The target was a DNA-binding protein containing a helix-turn-helix (HTH) domain, and the sequence used may represent just one domain of it. The site lay across several helices and their adjoining loops, a surface of mixed polar, charged and hydrophobic side chains. The binder was an antibody Fv.

Target sequence: MIKVNELRGIIAKNGLTQSQVARKLDIVPQTFYEKMKKGIFGSDEISVMIKELHIENPMDIFFADDVT

Starting design: VH: EVQLVESGGGLVQPGGSLRLSCAASGFTFSDYHMNWVRQAPGKGLEWVGEISPSRKSSTTHYAESVKGRFTISRDDSKNSLYLQMNSLKTEDTAVYYCARLDTEPRRPSGGDDGFDPWGQGTTVTVSS VL: DIVMTQTPLSLSVTPGQPASISCKSSQSLENFDGYNDLNWVLQKPGQSPQRLIYEVSNRASGVPDRFSGSGSGTDFTLKISRVEAEDVGVYYCMQYYKGYTFGQGTKLEIK

Predicted complex (target, then binder):
Amino acid sequence: MIKVNELRGIIAKNGLTQSQVARKLDIVPQTFYEKMKKGIFGSDEISVMIKELHIENPMDIFFADDVT
Amino acid sequence: EVQLVESGGGLVQPGGSLRLSCAASGFTFSDYHMNWVRQAPGKGLEWVGEISPSRKSSTTHYAESVKGRFTISRDDSKNSLYLQMNSLKTEDTAVYYCARLDTEPRRPSGGDDGFDPWGQGTTVTVSS
Amino acid sequence: DIVMTQTPLSLSVTPGQPASISCKSSQSLENFDGYNDLNWVLQKPGQSPQRLIYEVSNRASGVPDRFSGSGSGTDFTLKISRVEAEDVGVYYCMQYYKGYTFGQGTKLEIK
């Protein structure tokens, strides 16, 4: 599933706050925080995060389980 | 330098319409959420609405007090934000500010979410 | 639907003395990492608003170090250690956790 702690580190590495990432996903910060707690994001949201956060190995973060 | 300049304010009767403009310069306008905030005479600040960057289909959100009457749009080729105000009421009388939602990446600490910059405002007076 | 309540609504301060403004939210503004989605905005007389403090305690560019913010959850404070004449204006807290809501404002005047 999603490795939320690694995603938190990547957000910080990009110099962004979680609320700023929520804006990039076009959702309110509260919704983003709920999704982080659950470890569940839609495919469109994952695509935006890969691009905006410059994620080099997205399979290790977003698709760690049997979701191919 | 980063600037926002509002225009289009004026006197209008209740039930009338008015279109405000906000000219942006000094930044890549198309990358930013843009907002309208108003301030009635002698009162505090009230958020009116926002529009997302155009690459995300320019989604809009509005305060309940203006929903269905106001429409926010943007034209990235002209670096311009617009507020179309219809069915105006006397309680819409205010100074209207445009504001950029600052989502610029920051070094290790303190990316911020807030309005920076604000324009100088344009005055809308709704009265008979 | 998050209501922001400021106290006091008006403050008259002798130059050189401290000032303190309280802001309370109707629900927690705390994110997943323990940061809080709260800013402070200043509107000087005759001017448009300007960002003062972001994310509770971080001063915006050009803001003197006599301004400080603190708090978490639902309770936040803006402090000015020594008020100067240029500090007059109306101070607003603003939440961005869910939509955008401003407090009523606190008018700071020099006594």

All structures and effects on binding were computed, and none was measured. Binder residues carry the prefix H: or L: for the heavy or light chain and are numbered sequentially along each, while target residues have no prefix.

## Mutant 1: CDR-H3 and CDR-L1

The first mutant combined H:glutamate 104 to serine, H:aspartate 112 to glutamine, L:asparagine 31 to aspartate and L:phenylalanine 32 to tryptophan. After these mutations, predicted affinity was higher than at the start, and all four were kept.

L:Trp32 retained the packing on Val4, Arg8 and Lys37 and also reached Met36, while L:Asp31 lay against Tyr33 as asparagine had. A backbone hydrogen bond to Gln20 passed from H:112 to H:104. Elsewhere, H:His33 gained a hydrogen bond to the Arg23 backbone, L:Tyr100 left Arg23, and H:Arg55 lost its salt bridge with Glu52. The larger ring may have helped, but no mutation could be credited individually.

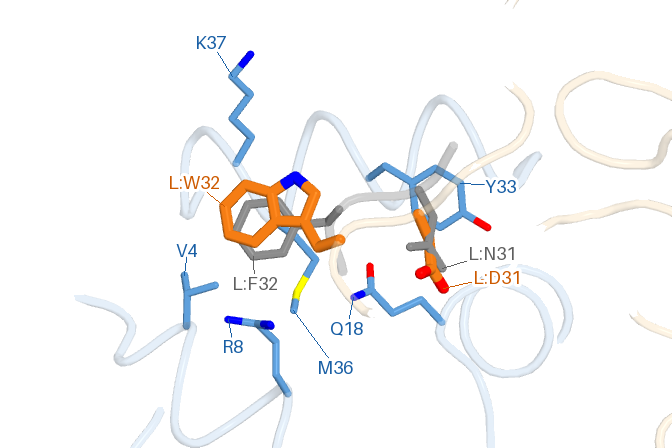
L:phenylalanine 32 to tryptophan and L:asparagine 31 to aspartate near Val4, Arg8, Tyr33 and Met36, with old side chains gray, new ones orange and target residues blue. In every panel, a dashed line is a polar contact in that particular model; only those that persist from model to model count as bonds in the text.

## Mutant 2: L:Tyr35 and L:Tyr96

The mutant carrying L:tyrosine 35 to valine and L:tyrosine 96 to phenylalanine, set against the best design so far, was a weaker predicted binder and was dropped. The short valine only grazed Thr17, where tyrosine had packed, and L:Phe96 kept Ser19 but lost Arg23. Despite some new contacts elsewhere, CDR-H3 also gave up interactions with Gly15, Leu16 and Gln20. Either mutation could have been responsible.

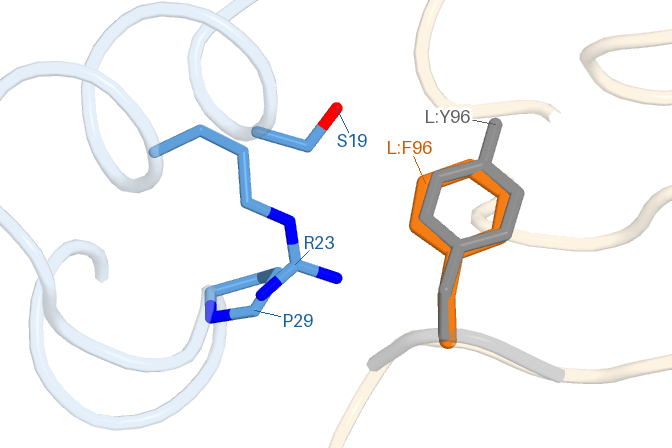
L:tyrosine 96 to phenylalanine beside Ser19, Arg23 and Pro29.

## Mutant 3: L:Asp31

When the binder underwent L:aspartate 31 to tryptophan, its complex was predicted to form far less readily. The aspartate had rested on Tyr33, whereas the mutant could not be placed reliably on the target. An indole was probably too bulky for a space that had accepted asparagine and aspartate. L:Asp31 stayed.

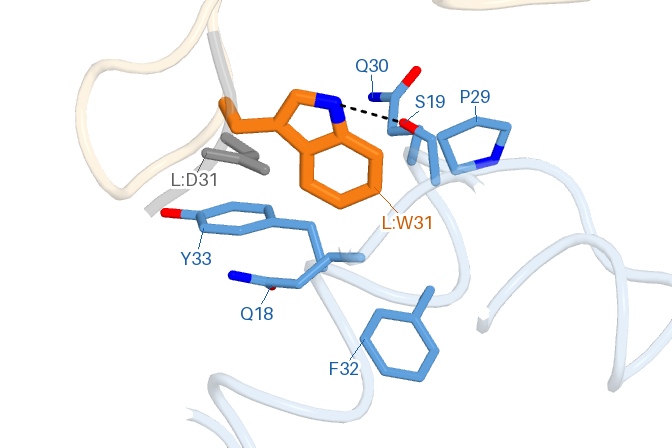
L:aspartate 31 to tryptophan among Gln18, Ser19, Pro29 and Tyr33.

## Mutant 4: H:His33

Computed affinity following H:histidine 33 to tyrosine turned out far lower, so histidine was retained. It had packed against Arg23 and hydrogen-bonded to both that residue's backbone and Asp26. No dependable arrangement emerged for the mutant, perhaps because the longer phenol could not fit where the compact imidazole had.

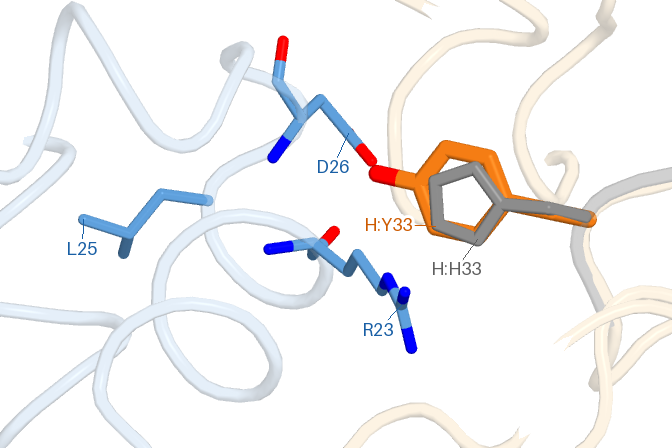
H:histidine 33 to tyrosine, laid onto the earlier design's pose, near Arg23, Leu25 and Asp26.

## Mutant 5: L:Trp32

In the L:tryptophan 32 to tyrosine mutant, modelled binding was stronger than in the best design so far, and the mutation was carried forward. Tyrosine preserved the packing on Val4, Arg8, Met36 and Lys37 and added a backbone hydrogen bond to Gln18. Its slimmer ring may have let the loop settle while covering the same patch.

Farther away, H:Thr103 and H:Asp113 gained hydrogen bonds to Gln20 and Ser19, respectively, and L:Lys98 met Val28. H:His33 lost its hydrogen bonds, and H:Asp113 its salt bridge with Arg23.

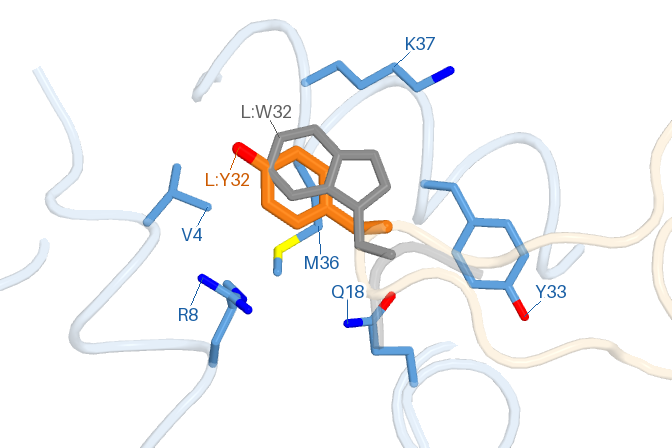
L:tryptophan 32 to tyrosine with Val4, Arg8, Gln18, Met36 and Lys37.

## Mutant 6: L:Tyr97

The binding prediction for L:tyrosine 97 to phenylalanine was a loss, and tyrosine stayed. Both rings packed against Gln30 and Tyr33, and both residues made a main-chain hydrogen bond with Gln30. Only the neighboring contact between L:Lys98 and Val28 disappeared, so the contacts did not clearly explain the hydroxyl's value.

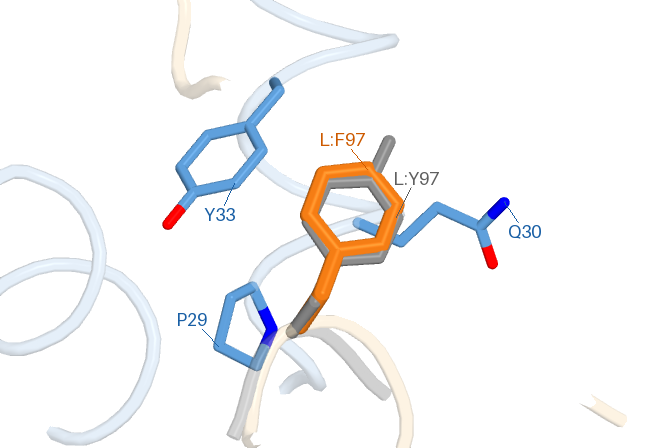
L:tyrosine 97 to phenylalanine beside Pro29, Gln30 and Tyr33.

## Mutant 7: CDR-H1, CDR-L1 and CDR-L3

After H:histidine 33 to threonine, L:aspartate 31 to arginine, L:aspartate 37 to glutamate and L:tyrosine 97 to leucine, expected affinity was far lower, and none was kept. The histidine had lain against Arg23, and the replaced light-chain residues had all touched Tyr33, with L:Asp37 hydrogen-bonding to it. Reshaping so much around that ring may have spoiled the fit, but there was no trustworthy complex to inspect.

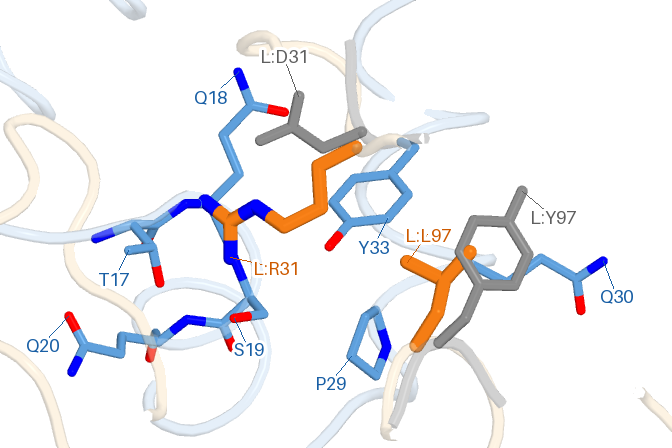
L:tyrosine 97 to leucine and L:aspartate 31 to arginine, laid onto the earlier design's pose, near Gln18, Gln30 and Tyr33.

## Mutant 8: L:Tyr100

The L:tyrosine 100 to glutamate mutant was a weaker predicted binder than the best design so far and was set aside. In that design, tyrosine was again packing against Arg23 and hydrogen-bonding to it. Glutamate offered a salt bridge instead. A carboxylate is costly to strip of water, and the ion pair apparently did not repay the loss of the ring.

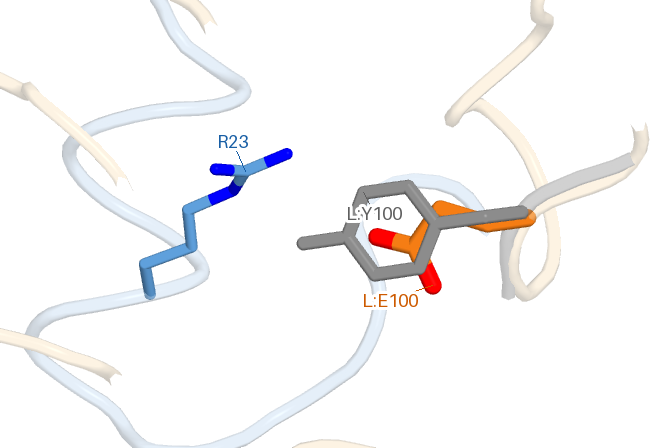
L:tyrosine 100 to glutamate beside Arg23.

## Mutant 9: H:Thr103

With H:threonine 103 to phenylalanine, the complex was expected to form about as readily as before. Threonine had packed on Gln20 and made a backbone hydrogen bond to it. Phenylalanine lost that bond but spread across Gln20, Arg23 and Lys24, and the effects may have cancelled. The mutation was not adopted.

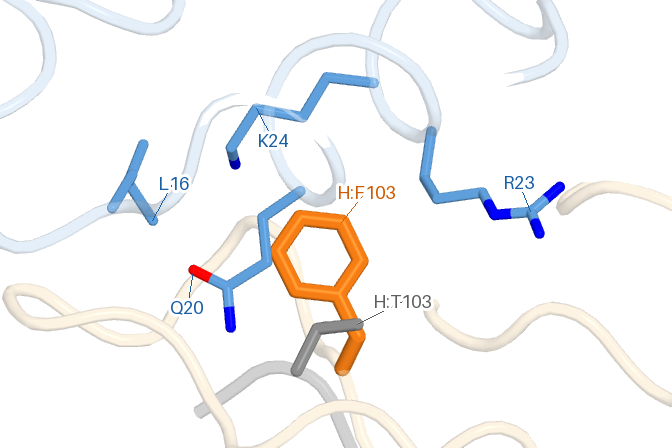
H:threonine 103 to phenylalanine with Leu16, Gln20, Arg23 and Lys24.

## Mutant 10: H:Thr103 again

Predicted affinity following H:threonine 103 to arginine turned out far lower, and threonine remained. Where threonine had engaged Gln20, the mutant had no reliable placement. Since phenylalanine had been tolerated, bulk alone was an unlikely cause, and repulsion from the positive Arg23 and Lys24 was more plausible.

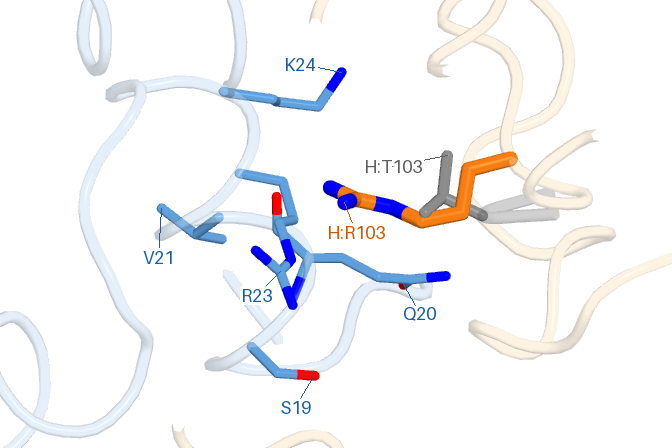
H:threonine 103 to arginine, laid onto the earlier design's pose, near Gln20, Arg23 and Lys24.

## Mutant 11: L:Asp33

In the L:aspartate 33 to glutamate mutant, computed binding was far weaker than in the best design so far, and the mutation was discarded. Aspartate had formed a salt bridge with Arg8 and a hydrogen bond to Gln18, while the mutant's position on the target was uncertain. The charge was unchanged, which suggested that the extra methylene upset a precise geometry.

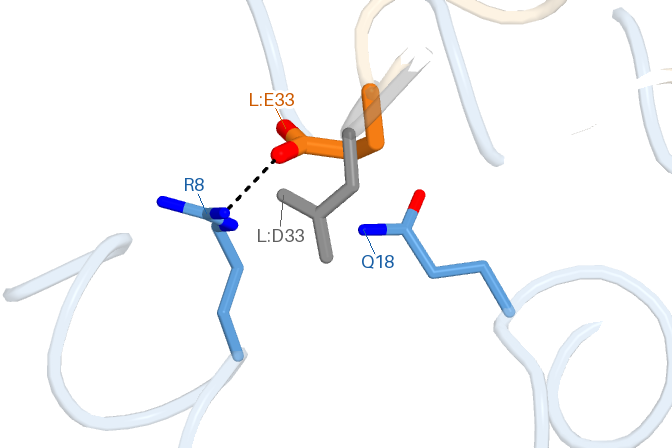
L:aspartate 33 to glutamate beside Arg8 and Gln18.

## Mutant 12: H:Ser104 and L:Gly99

The binding prediction for H:serine 104 to glutamate together with L:glycine 99 to leucine was a large gain, and both were kept. Leucine packed against Val28, which glycine had scarcely reached. Glutamate, the starting residue at H:104, only brushed Leu16 and Gln20, much as serine had brushed Gln20.

H:His33 regained its hydrogen bond to Asp26, and H:Asp102 took over the backbone bond to Gln20 from H:Thr103. L:Lys98 left Val28, and L:Tyr100 lost its hydrogen bond to Arg23. The hydrophobic pairing of leucine and valine was a reasonable explanation, but neither mutation was tested alone.

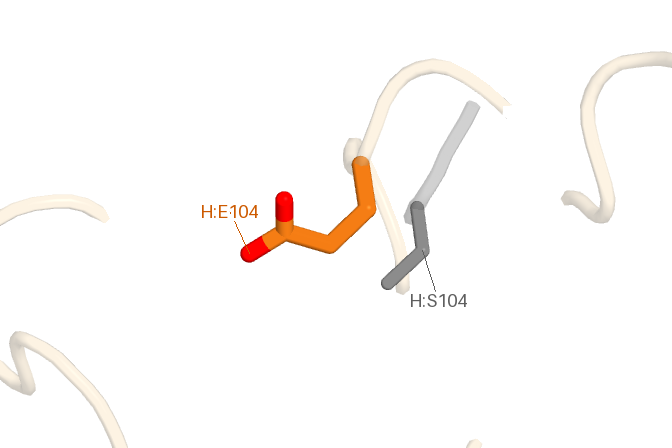
H:serine 104 to glutamate, with no target residue close enough to be drawn.

## Mutant 13: H:His33 again

After H:histidine 33 to phenylalanine, modelled affinity was far lower, and histidine stayed. Phenylalanine still lay against Arg23 but could not hydrogen-bond to Asp26, and CDR-H3 lost contacts with Gly15, Leu16 and Gln20. Mutant 5 had improved without the Asp26 bond, and tyrosine had also fared badly here, so histidine's small size probably mattered along with its polarity.

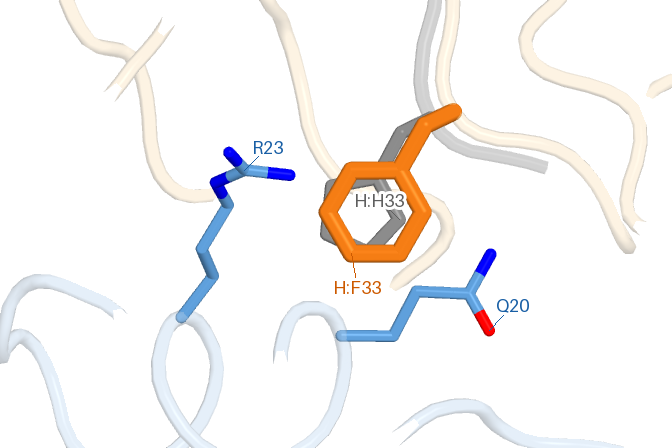
H:histidine 33 to phenylalanine near Gln20 and Arg23, with the old binder laid onto the new pose.

## Mutant 14: H:Ser52 and H:Asp113

The mutant with H:serine 52 to asparagine and H:aspartate 113 to serine, set against the best design so far, was a far weaker predicted binder and was dropped. Asparagine made fuller contact with Asp26. H:Ser113, however, had no stable hold on the target, where aspartate had hydrogen-bonded to Thr17 and Ser19 and packed against Thr17 and Gln20. That loss seemed the likelier cause, though it was not isolated.

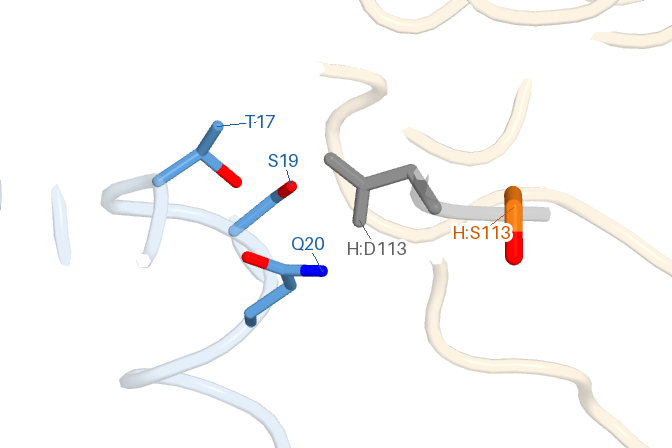
H:aspartate 113 to serine beside Thr17, Ser19 and Gln20.

## Mutant 15: H:Gln112 and H:Asp113

When the binder underwent H:glutamine 112 to histidine and H:aspartate 113 to tyrosine, its complex was predicted to form far less readily, and neither was kept. H:112 made little contact before or after. H:Tyr113 exchanged aspartate's hydrogen bonds for packing on Arg23 and Pro29. The binder shifted, possibly to accommodate the ring, losing backbone bonds to Gly15 and Gln20 and the contact of L:Tyr32 with Met36.

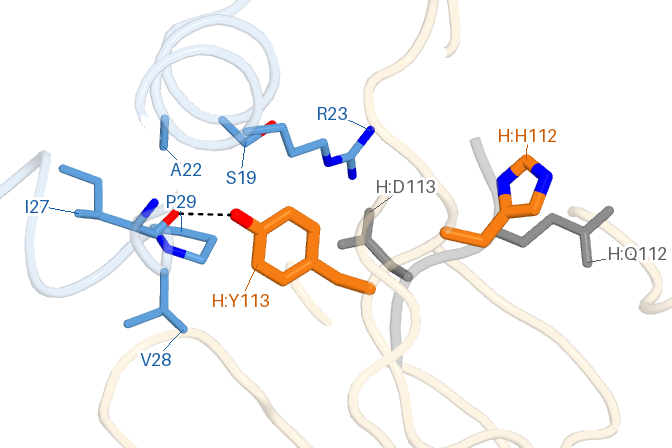
H:aspartate 113 to tyrosine and H:glutamine 112 to histidine near Ser19, Arg23 and Pro29, with the old binder laid onto the new pose.

## Mutant 16: H:Arg106 and L:Tyr32

Expected affinity following H:arginine 106 to lysine and L:tyrosine 32 to histidine turned out lower, and both were discarded. Lysine kept the charge but lost the main-chain hydrogen bond with Gly15. L:His32 still touched Lys37 and made a backbone hydrogen bond to Arg8, but gave up the bond to Gln18 and the packing on Val4, Arg8 and Met36. CDR-H3 also lost contacts with Thr17 and Gln20. Both mutations may have contributed.

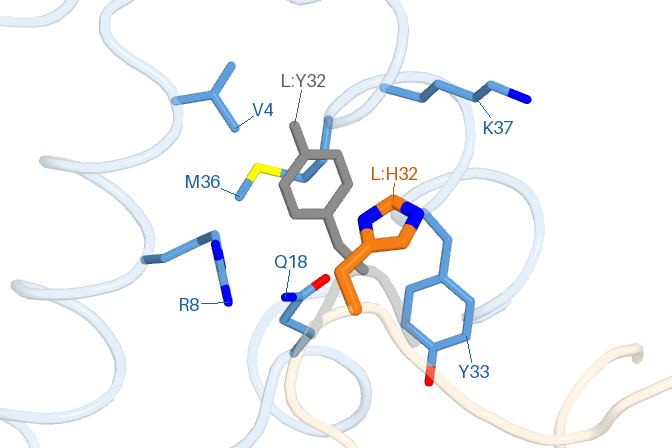
L:tyrosine 32 to histidine with Val4, Arg8, Gln18, Met36 and Lys37.

## Mutant 17: CDR-H1 and CDR-H3

This mutant combined H:histidine 33 to asparagine, H:threonine 103 to valine, H:proline 105 to isoleucine and H:aspartate 113 to proline. Its modelled binding was far weaker than that of the best design so far, and it was rejected.

H:Thr103 had made only glancing contacts, but H:His33 had held Arg23 and Asp26, H:Pro105 had rested on Leu16, and H:Asp113 had bonded to Thr17 and Ser19. Removing one proline and adding another may also have reshaped CDR-H3. No credible complex emerged, and the causes could not be separated.

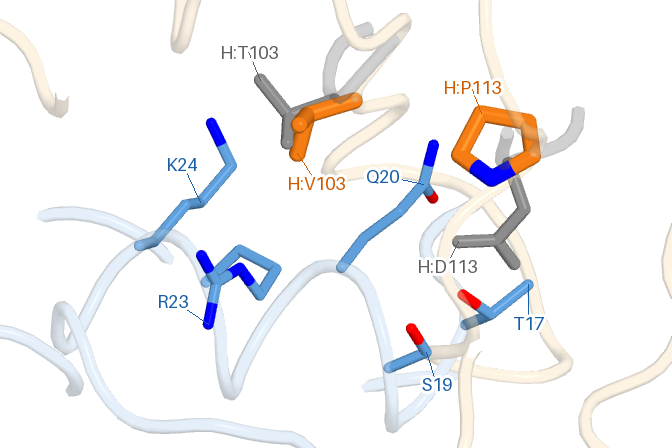
H:aspartate 113 to proline and H:threonine 103 to valine, laid onto the earlier design's pose, near Thr17, Ser19, Gln20 and Arg23.

## The final design

Mutant 12 was the best overall, with a confidently modelled interface and far stronger predicted binding than the starting design. Its net mutations were H:aspartate 112 to glutamine, L:asparagine 31 to aspartate, L:phenylalanine 32 to tyrosine and L:glycine 99 to leucine.

Final design: VH: EVQLVESGGGLVQPGGSLRLSCAASGFTFSDYHMNWVRQAPGKGLEWVGEISPSRKSSTTHYAESVKGRFTISRDDSKNSLYLQMNSLKTEDTAVYYCARLDTEPRRPSGGQDGFDPWGQGTTVTVSS VL: DIVMTQTPLSLSVTPGQPASISCKSSQSLEDYDGYNDLNWVLQKPGQSPQRLIYEVSNRASGVPDRFSGSGSGTDFTLKISRVEAEDVGVYYCMQYYKLYTFGQGTKLEIK

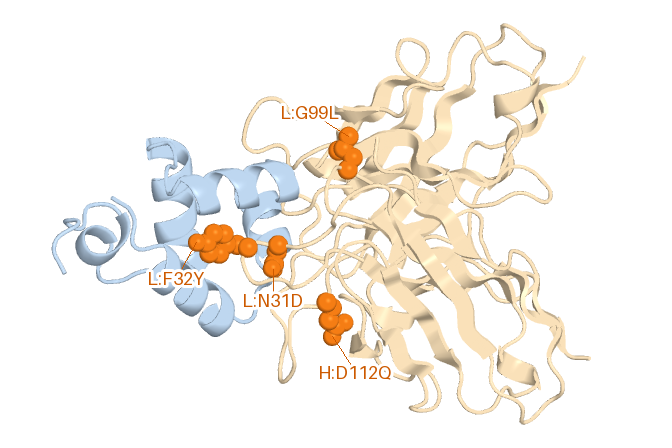
The whole final complex, with the target pale blue, the binder pale orange and side chains that differ from the start as orange spheres.

On the light chain, the predictions favored tyrosine at L:32 to cover Val4, Arg8, Met36 and Lys37, and the short carboxylate of L:Asp33 to meet Arg8 and Gln18. Around Tyr33 they favored a compact residue at L:31 and tyrosine at L:97, alongside the hydrogen-bonding L:Asp37. The best design also placed L:Tyr96 on Ser19 and the hydrophobic L:Leu99 on Val28, although leucine was tried only with the return of H:Glu104.

On the heavy chain, they favored histidine at H:33 beside Arg23 and Asp26, with H:Glu50 and H:Leu101 also engaging Arg23. The preferred CDR-H3 followed the stretch from Gly15 to Gln20 through backbone hydrogen bonds, the packing of H:Pro105 and the carboxylate of H:Asp113. Every mutant lacking that aspartate fared far worse, though each carried other mutations.

The predictions argued against bulk at L:31, larger rings at H:33, a positive charge at H:103 and trading the ring of L:Tyr100 for a salt bridge. Even conservative mutations, such as lengthening L:Asp33 or removing the hydroxyl of L:Tyr97, lowered predicted affinity.